# Substitutions in a minibinder against a RelE/ParE family toxin

The target was a type II toxin-antitoxin system RelE/ParE family toxin from the Rhizobium/Agrobacterium group.

Target sequence: MACTTSSKGQRRGSTPVRRPVAEYRLSNKAEDDLEDIFLFSLHAFGERQAIQYVDDLHRCLELLADNPRMGRRAAGFDTEVHRHEHQSHVIFYEIDDNGIFVITVIHKRRLVRITT

Starting binder sequence: MNKKPNSREEAYWKMLALGIEIFKVLKDAGFSIEGIIRQFKRIRKKTRKLLKKKGLVTDEDIMKIAEEIAEEQRKKNAQ

All structures and binding outcomes described here were predicted computationally rather than measured.

## K41Y

K41Y was expected to reduce affinity. Lys41, on binder helix 2, had only grazed the target's acidic Asp32, Glu35 and Asp36, and the tyrosine mutant could not be placed reliably. Losing a positive charge beside these carboxylates may have been unfavorable. The starting design remained the baseline.

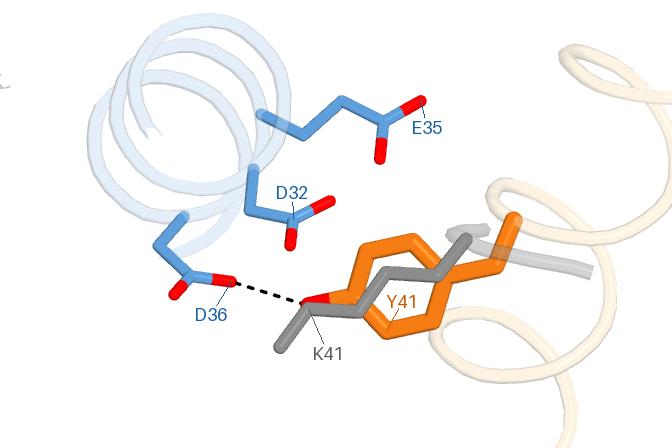
K41Y near target Asp32, Glu35 and Asp36, with the old side chain in gray, the new one in orange and target residues in blue. Throughout, dashed lines are the polar contacts of just the one model drawn; the text follows the consensus of the predictions, so the two can differ.

## I20H

Predicted binding was weaker with I20H. Ile20, on binder helix 1, had rested against target Leu42, Glu47 and Ile51. The mutant's pose was uncertain, but a polar imidazole probably suited this largely nonpolar patch less well than an aliphatic side chain.

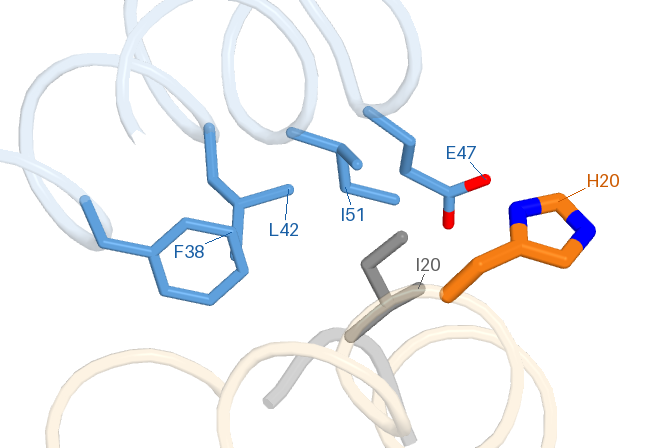
I20H with target Phe38, Leu42, Glu47 and Ile51.

## I36F

The calculation disfavored I36F. Ile36, on binder helix 2, had made only marginal contact with target Leu39, and no dependable pose emerged with phenylalanine. So slight a contact did not explain the result.

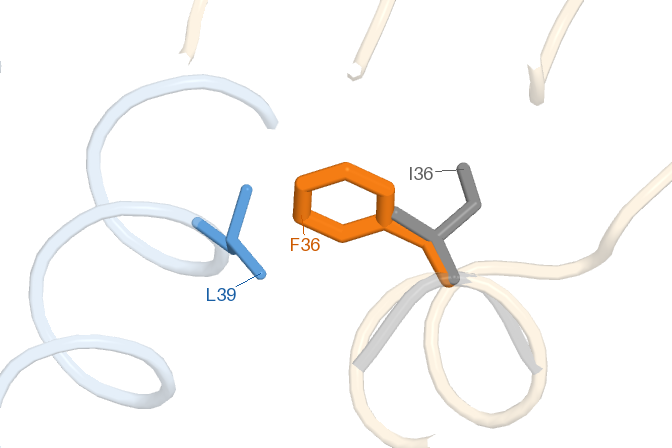
I36F overlaid on the baseline pose, beside target Leu39.

## R8A

R8A was expected to hurt binding. From binder helix 1, Arg8 had hydrogen-bonded to the target's Leu26 backbone and Asn28 and formed a salt bridge with Glu31. A methyl group can supply none of these interactions, a likely reason why the mutant lacked a well-defined pose.

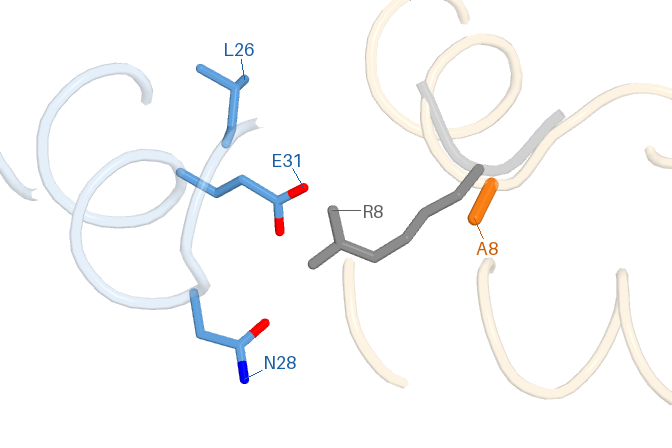
R8A overlaid on the baseline pose, with target Leu26, Asn28 and Glu31.

## K41H

K41H was expected to enhance affinity greatly, and this mutant became the baseline. Where lysine had scarcely reached the acidic patch, binder His41 packed against target Asp32 and hydrogen-bonded to Asp36. The pose also shifted: binder Trp13 gained contact with target Ile51, while binder Arg8 lost its bonds to Leu26, Asn28 and Glu31. The gain may have reflected a direct polar contact with Asp36, the new pose, or both.

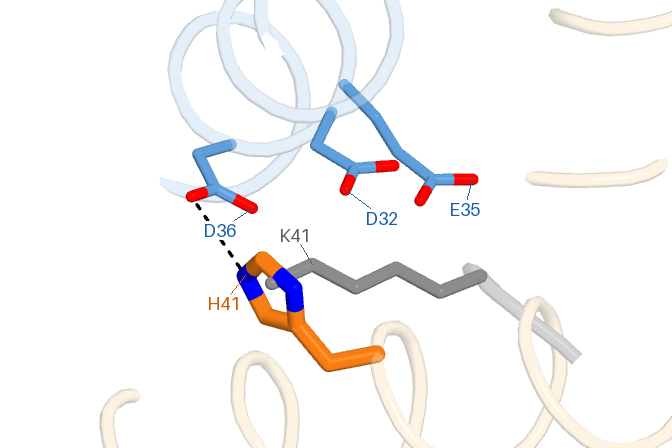
K41H with target Asp32, Glu35 and Asp36.

## W13N/F23V

Predicted binding was far weaker for W13N/F23V. On binder helix 1, Trp13 had lain against target Ile51 and Asp55, and Phe23 against Leu42 and His43. The mutant had no reliable pose. Both substitutions replaced large aromatic groups and presumably reduced the buried surface, but their effects could not be separated.

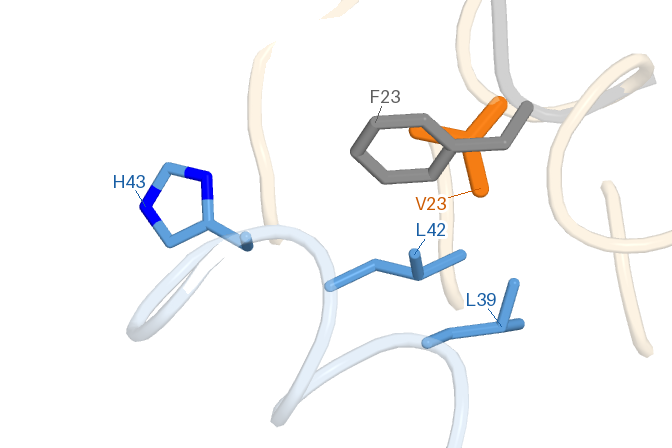
F23V overlaid on the baseline pose, with target Leu39, Leu42 and His43.

## A11Y

A11Y was disfavored by the calculation. Neither alanine nor tyrosine at this position on binder helix 1 touched the target consistently. The pose moved, however, and binder Trp13 lost its contact with target Ile51, suggesting that the added bulk acted indirectly.

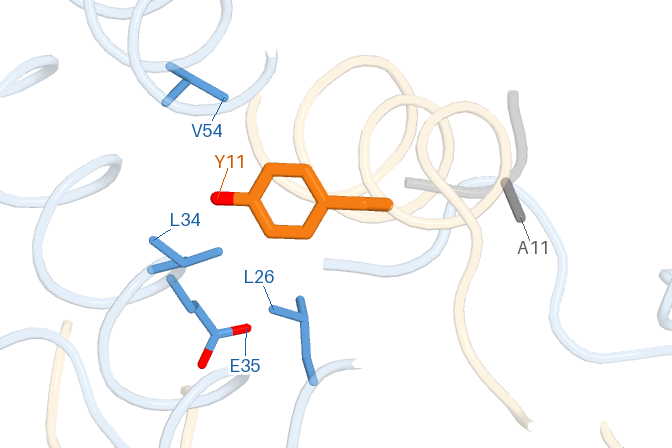
A11Y with the baseline binder overlaid on the new pose, near target Leu26, Leu34, Glu35 and Val54.

## L16Y/H41Y

L16Y/H41Y was expected to reduce affinity sharply. Leu16, on binder helix 1, had packed against target Phe38, while His41 on helix 2 had engaged Asp32 and Asp36. The double mutant could not be positioned with confidence. Either tyrosine may have been too large for its site, although neither was tested alone on this baseline.

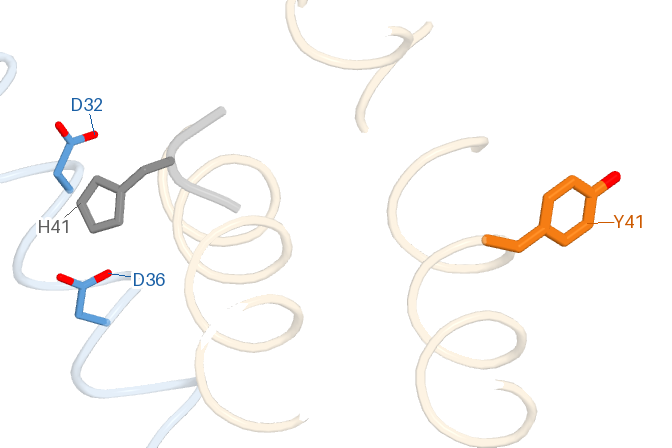
H41Y overlaid on the baseline pose, with target Asp32 and Asp36.

## Y12L

With Y12L, predicted binding was weaker. In the baseline pose, Tyr12 on binder helix 1 had leaned on target His58. Leucine instead met target Glu35 as the binder shifted. An aromatic ring may have offered a broader packing surface than leucine could.

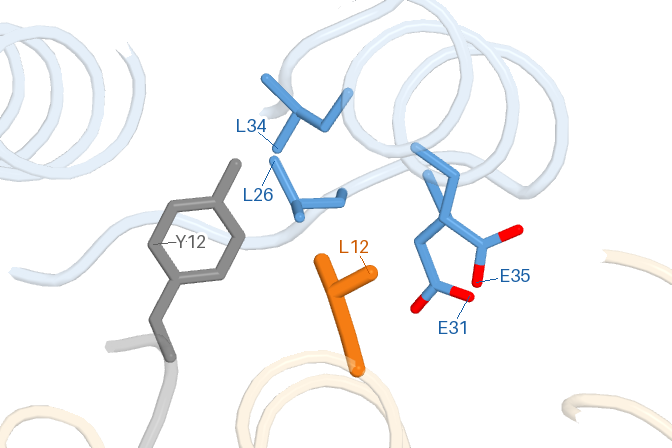
Y12L with the baseline binder overlaid on the new pose, near target Leu26, Glu31, Leu34 and Glu35.

## W13I/I37V

The calculation strongly disfavored W13I/I37V. Binder Trp13 had contacted target Ile51 and Asp55, and Ile37, on binder helix 2, had contacted Leu39. The mutant's placement was unresolved. Both replacements were nonpolar but smaller, which suggested that size mattered at one or both sites.

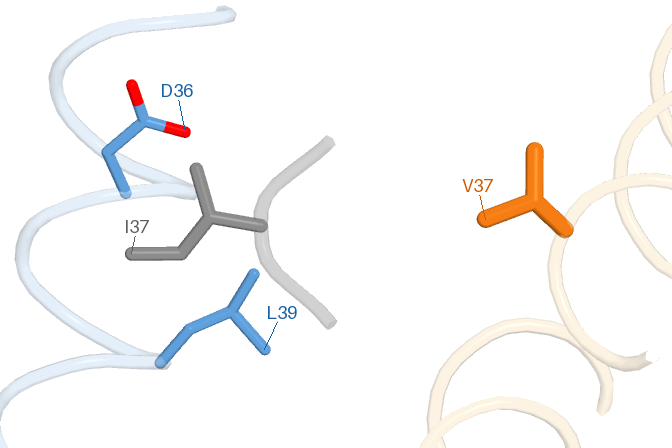
I37V overlaid on the baseline pose, with target Asp36 and Leu39.

## F40I

F40I was expected to hurt binding severely. Phe40, on binder helix 2, had covered target Glu35 and Leu39, and the isoleucine mutant gave no trustworthy pose. The shorter, β-branched side chain probably could not span the same stretch of target helix.

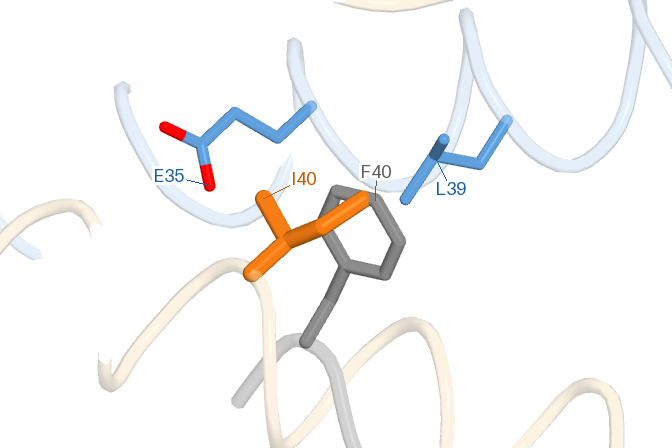
F40I with target Glu35 and Leu39.

## Y12F/I20V

Predicted binding was far stronger for Y12F/I20V, which was carried forward alongside His41. Whereas binder Tyr12 had touched target His58, Phe12 settled against Leu26, Glu31 and Leu34. Binder Val20 kept isoleucine's contacts with target Phe38, Glu47 and Ile51 but no longer reached Leu42.

In the shifted pose, binder Arg8 regained its bonds to target Asn28 and Glu31, and binder Glu9 met Tyr24. Binder Trp13 left target Ile51, and His41 parted from Asp32 and Asp36. Removing the hydroxyl may have helped the ring sit among the leucines, and valine may have eased the fit, but neither substitution could be credited alone.

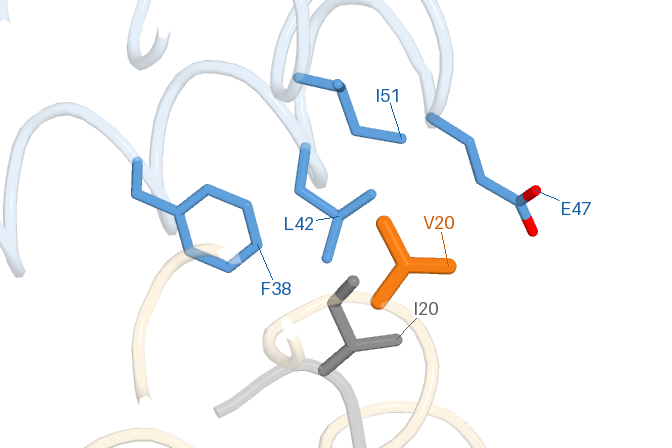
I20V with target Phe38, Leu42, Glu47 and Ile51.

## R8Y/F12L

R8Y/F12L was heavily disfavored by the calculation. Binder Tyr8 rested on target Arg25, in place of arginine's polar bonds to Leu26, Asn28 and Glu31. Binder Leu12 retained target Leu34 and touched Glu35, but lacked phenylalanine's contacts with Leu26 and Glu31.

Binder Trp13, Leu16 and Phe40 also lost target Leu34, Val54 and Phe38, respectively. Binder His41 gained packing against Asp32 and Glu35 and a hydrogen bond to Asp36, apparently too little to offset the combined polar and hydrophobic losses.

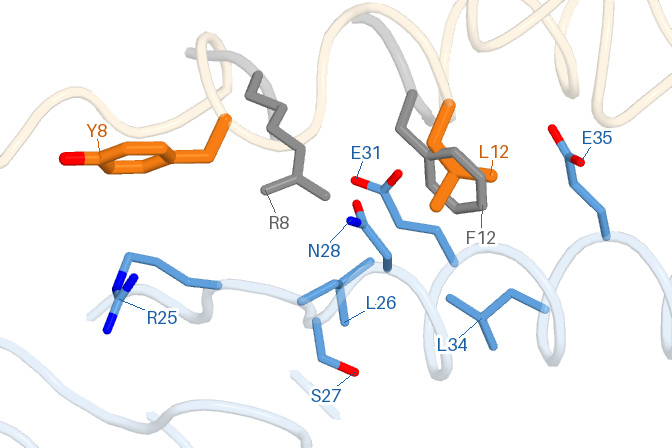
R8Y/F12L with target Arg25, Leu26, Asn28, Glu31, Leu34 and Glu35.

## K3F

K3F left predicted binding essentially unchanged and was not retained. Lys3, in a binder loop, had made no persistent target contact, whereas Phe3 lay against target Tyr24 and His58. The cost of ordering a flexible segment may have canceled any benefit from this packing.

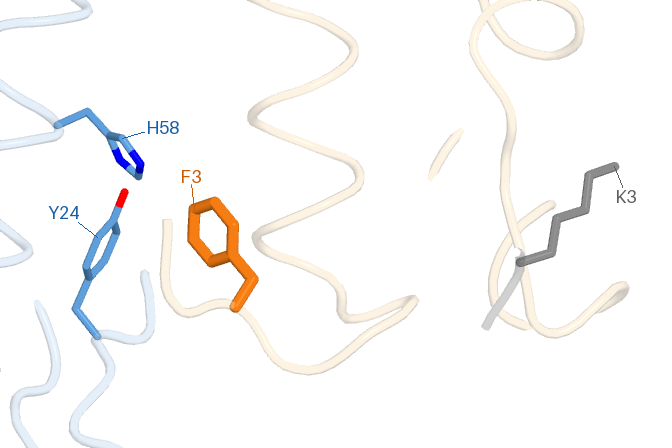
K3F with the baseline binder overlaid on the new pose, near target Tyr24 and His58.

## H41K

H41K was expected to help, and the restored lysine joined Phe12 and Val20 in the baseline. Binder His41 had been making only a backbone hydrogen bond with target Glu35, while Lys41 formed a salt bridge with Asp36. The preference between these residues thus reversed with context. In both comparisons, the favored side chain bonded to Asp36, suggesting that the pose determined which could reach it.

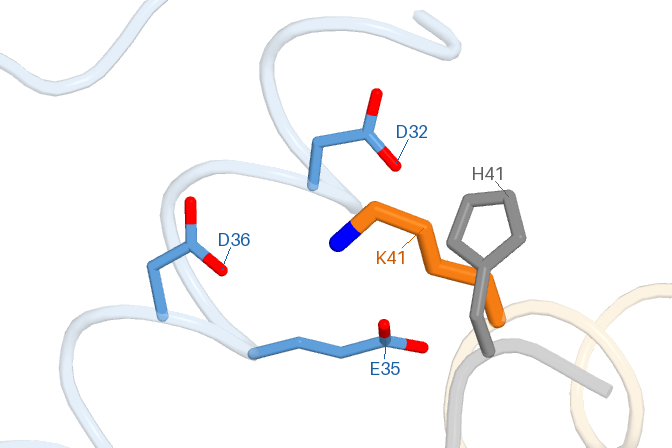
H41K with target Asp32, Glu35 and Asp36.

## V20Y

V20Y was expected to reduce affinity. Binder Val20 had fitted against target Phe38, Glu47 and Ile51, whereas tyrosine contacted Leu42 and Glu47. The salt bridge from binder Lys24 to target Glu47 also disappeared. Together with I20H, this pointed to a site better suited to compact aliphatic groups than to polar rings.

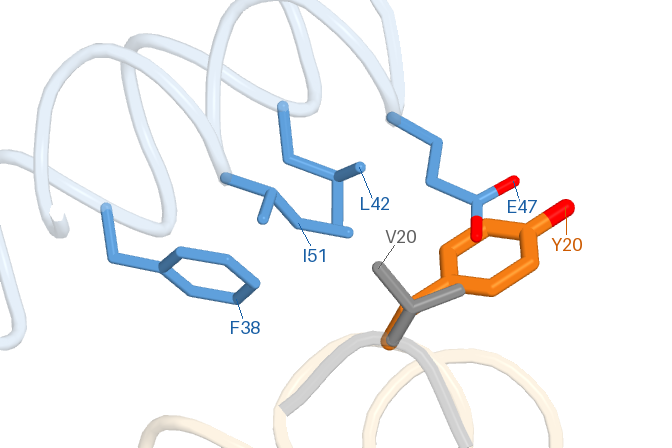
V20Y with target Phe38, Leu42, Glu47 and Ile51.

## E9F

Predicted binding was much weaker with E9F. Glu9, on binder helix 1, had lain along target strand residues Tyr24, Arg25 and Leu26 and hydrogen-bonded to the Leu26 backbone. Phenylalanine kept only the packing with Tyr24 and Leu26, and binder Trp13 lost target Leu61. The strand probably needed a hydrogen-bond acceptor here, which a phenyl ring could not provide.

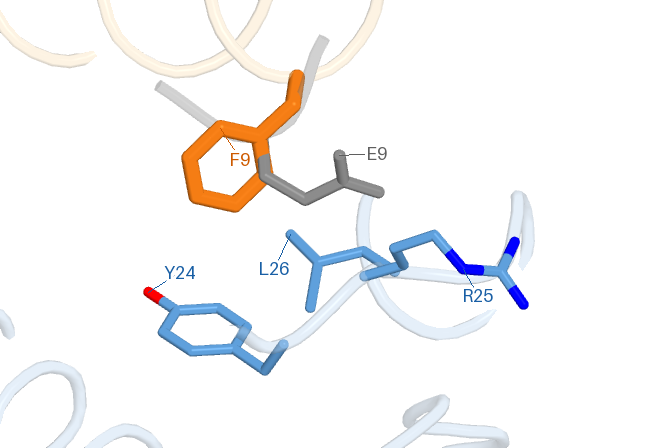
E9F with target Tyr24, Arg25 and Leu26.

## K24N

The calculation was roughly neutral toward K24N, and the baseline was kept. Lys24, on binder helix 1, had formed a salt bridge with target Glu47, which the shorter, uncharged asparagine hardly reached. That ion pair appeared to contribute little, as is common for solvent-exposed salt bridges.

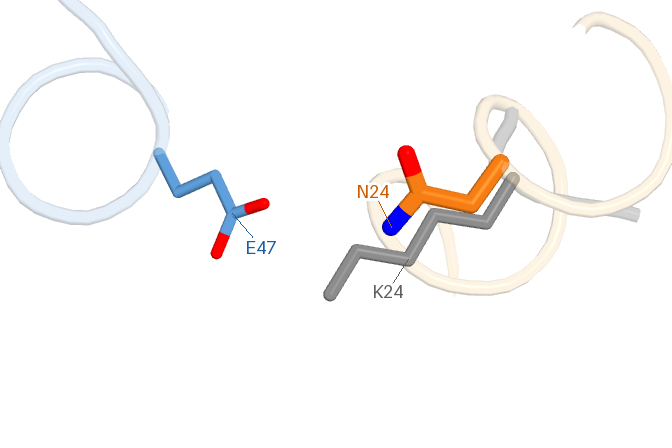
K24N with target Glu47.

## The Y12F/I20V design and the target's preferences

The best design overall differed from the start only by Y12F/I20V, since position 41 had returned to lysine. Its predicted binding was far stronger than that of the starting design, and its interface was modelled with confidence.

Final binder sequence: MNKKPNSREEAFWKMLALGVEIFKVLKDAGFSIEGIIRQFKRIRKKTRKLLKKKGLVTDEDIMKIAEEIAEEQRKKNAQ

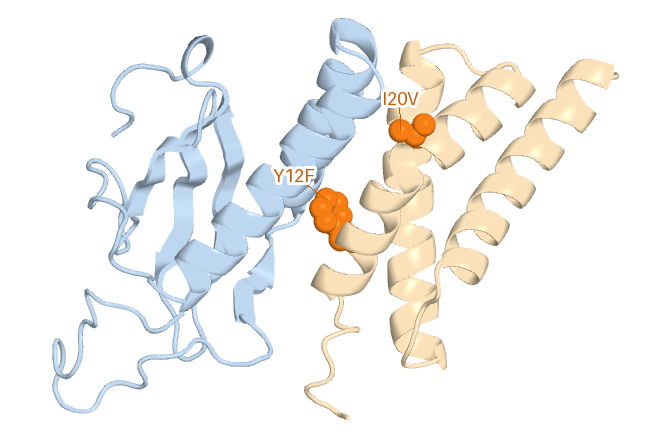
The final complex, with the target in pale blue, the binder in pale orange and the Y12F/I20V side chains as orange spheres.

The predictions favored a hydrophobic binder face against target Leu34, Phe38, Leu39, Leu42, Ile51 and Val54. It was best served by phenylalanine at binder positions 12 and 40 and a compact aliphatic residue at 20. Binder Trp13, Leu16, Phe23 and Ile37 completed this face, although they were altered only in double mutants.

Around it, the predictions favored specific polar partners on the binder: Arg8 for target Leu26, Asn28 and Glu31, Glu9 for the Leu26 backbone, and a residue at 41 able to bond to Asp36. Binder Arg44 and Arg48 also paired with the target's acidic residues but were never varied.

The calculation argued against polar rings at binder position 20, added bulk at 11 or 36, tyrosine at 41, aliphatic replacements at 12 or 40, and loss of the polar groups at 8 or 9. Extra loop packing at position 3 and the salt bridge at 24 made little predicted difference.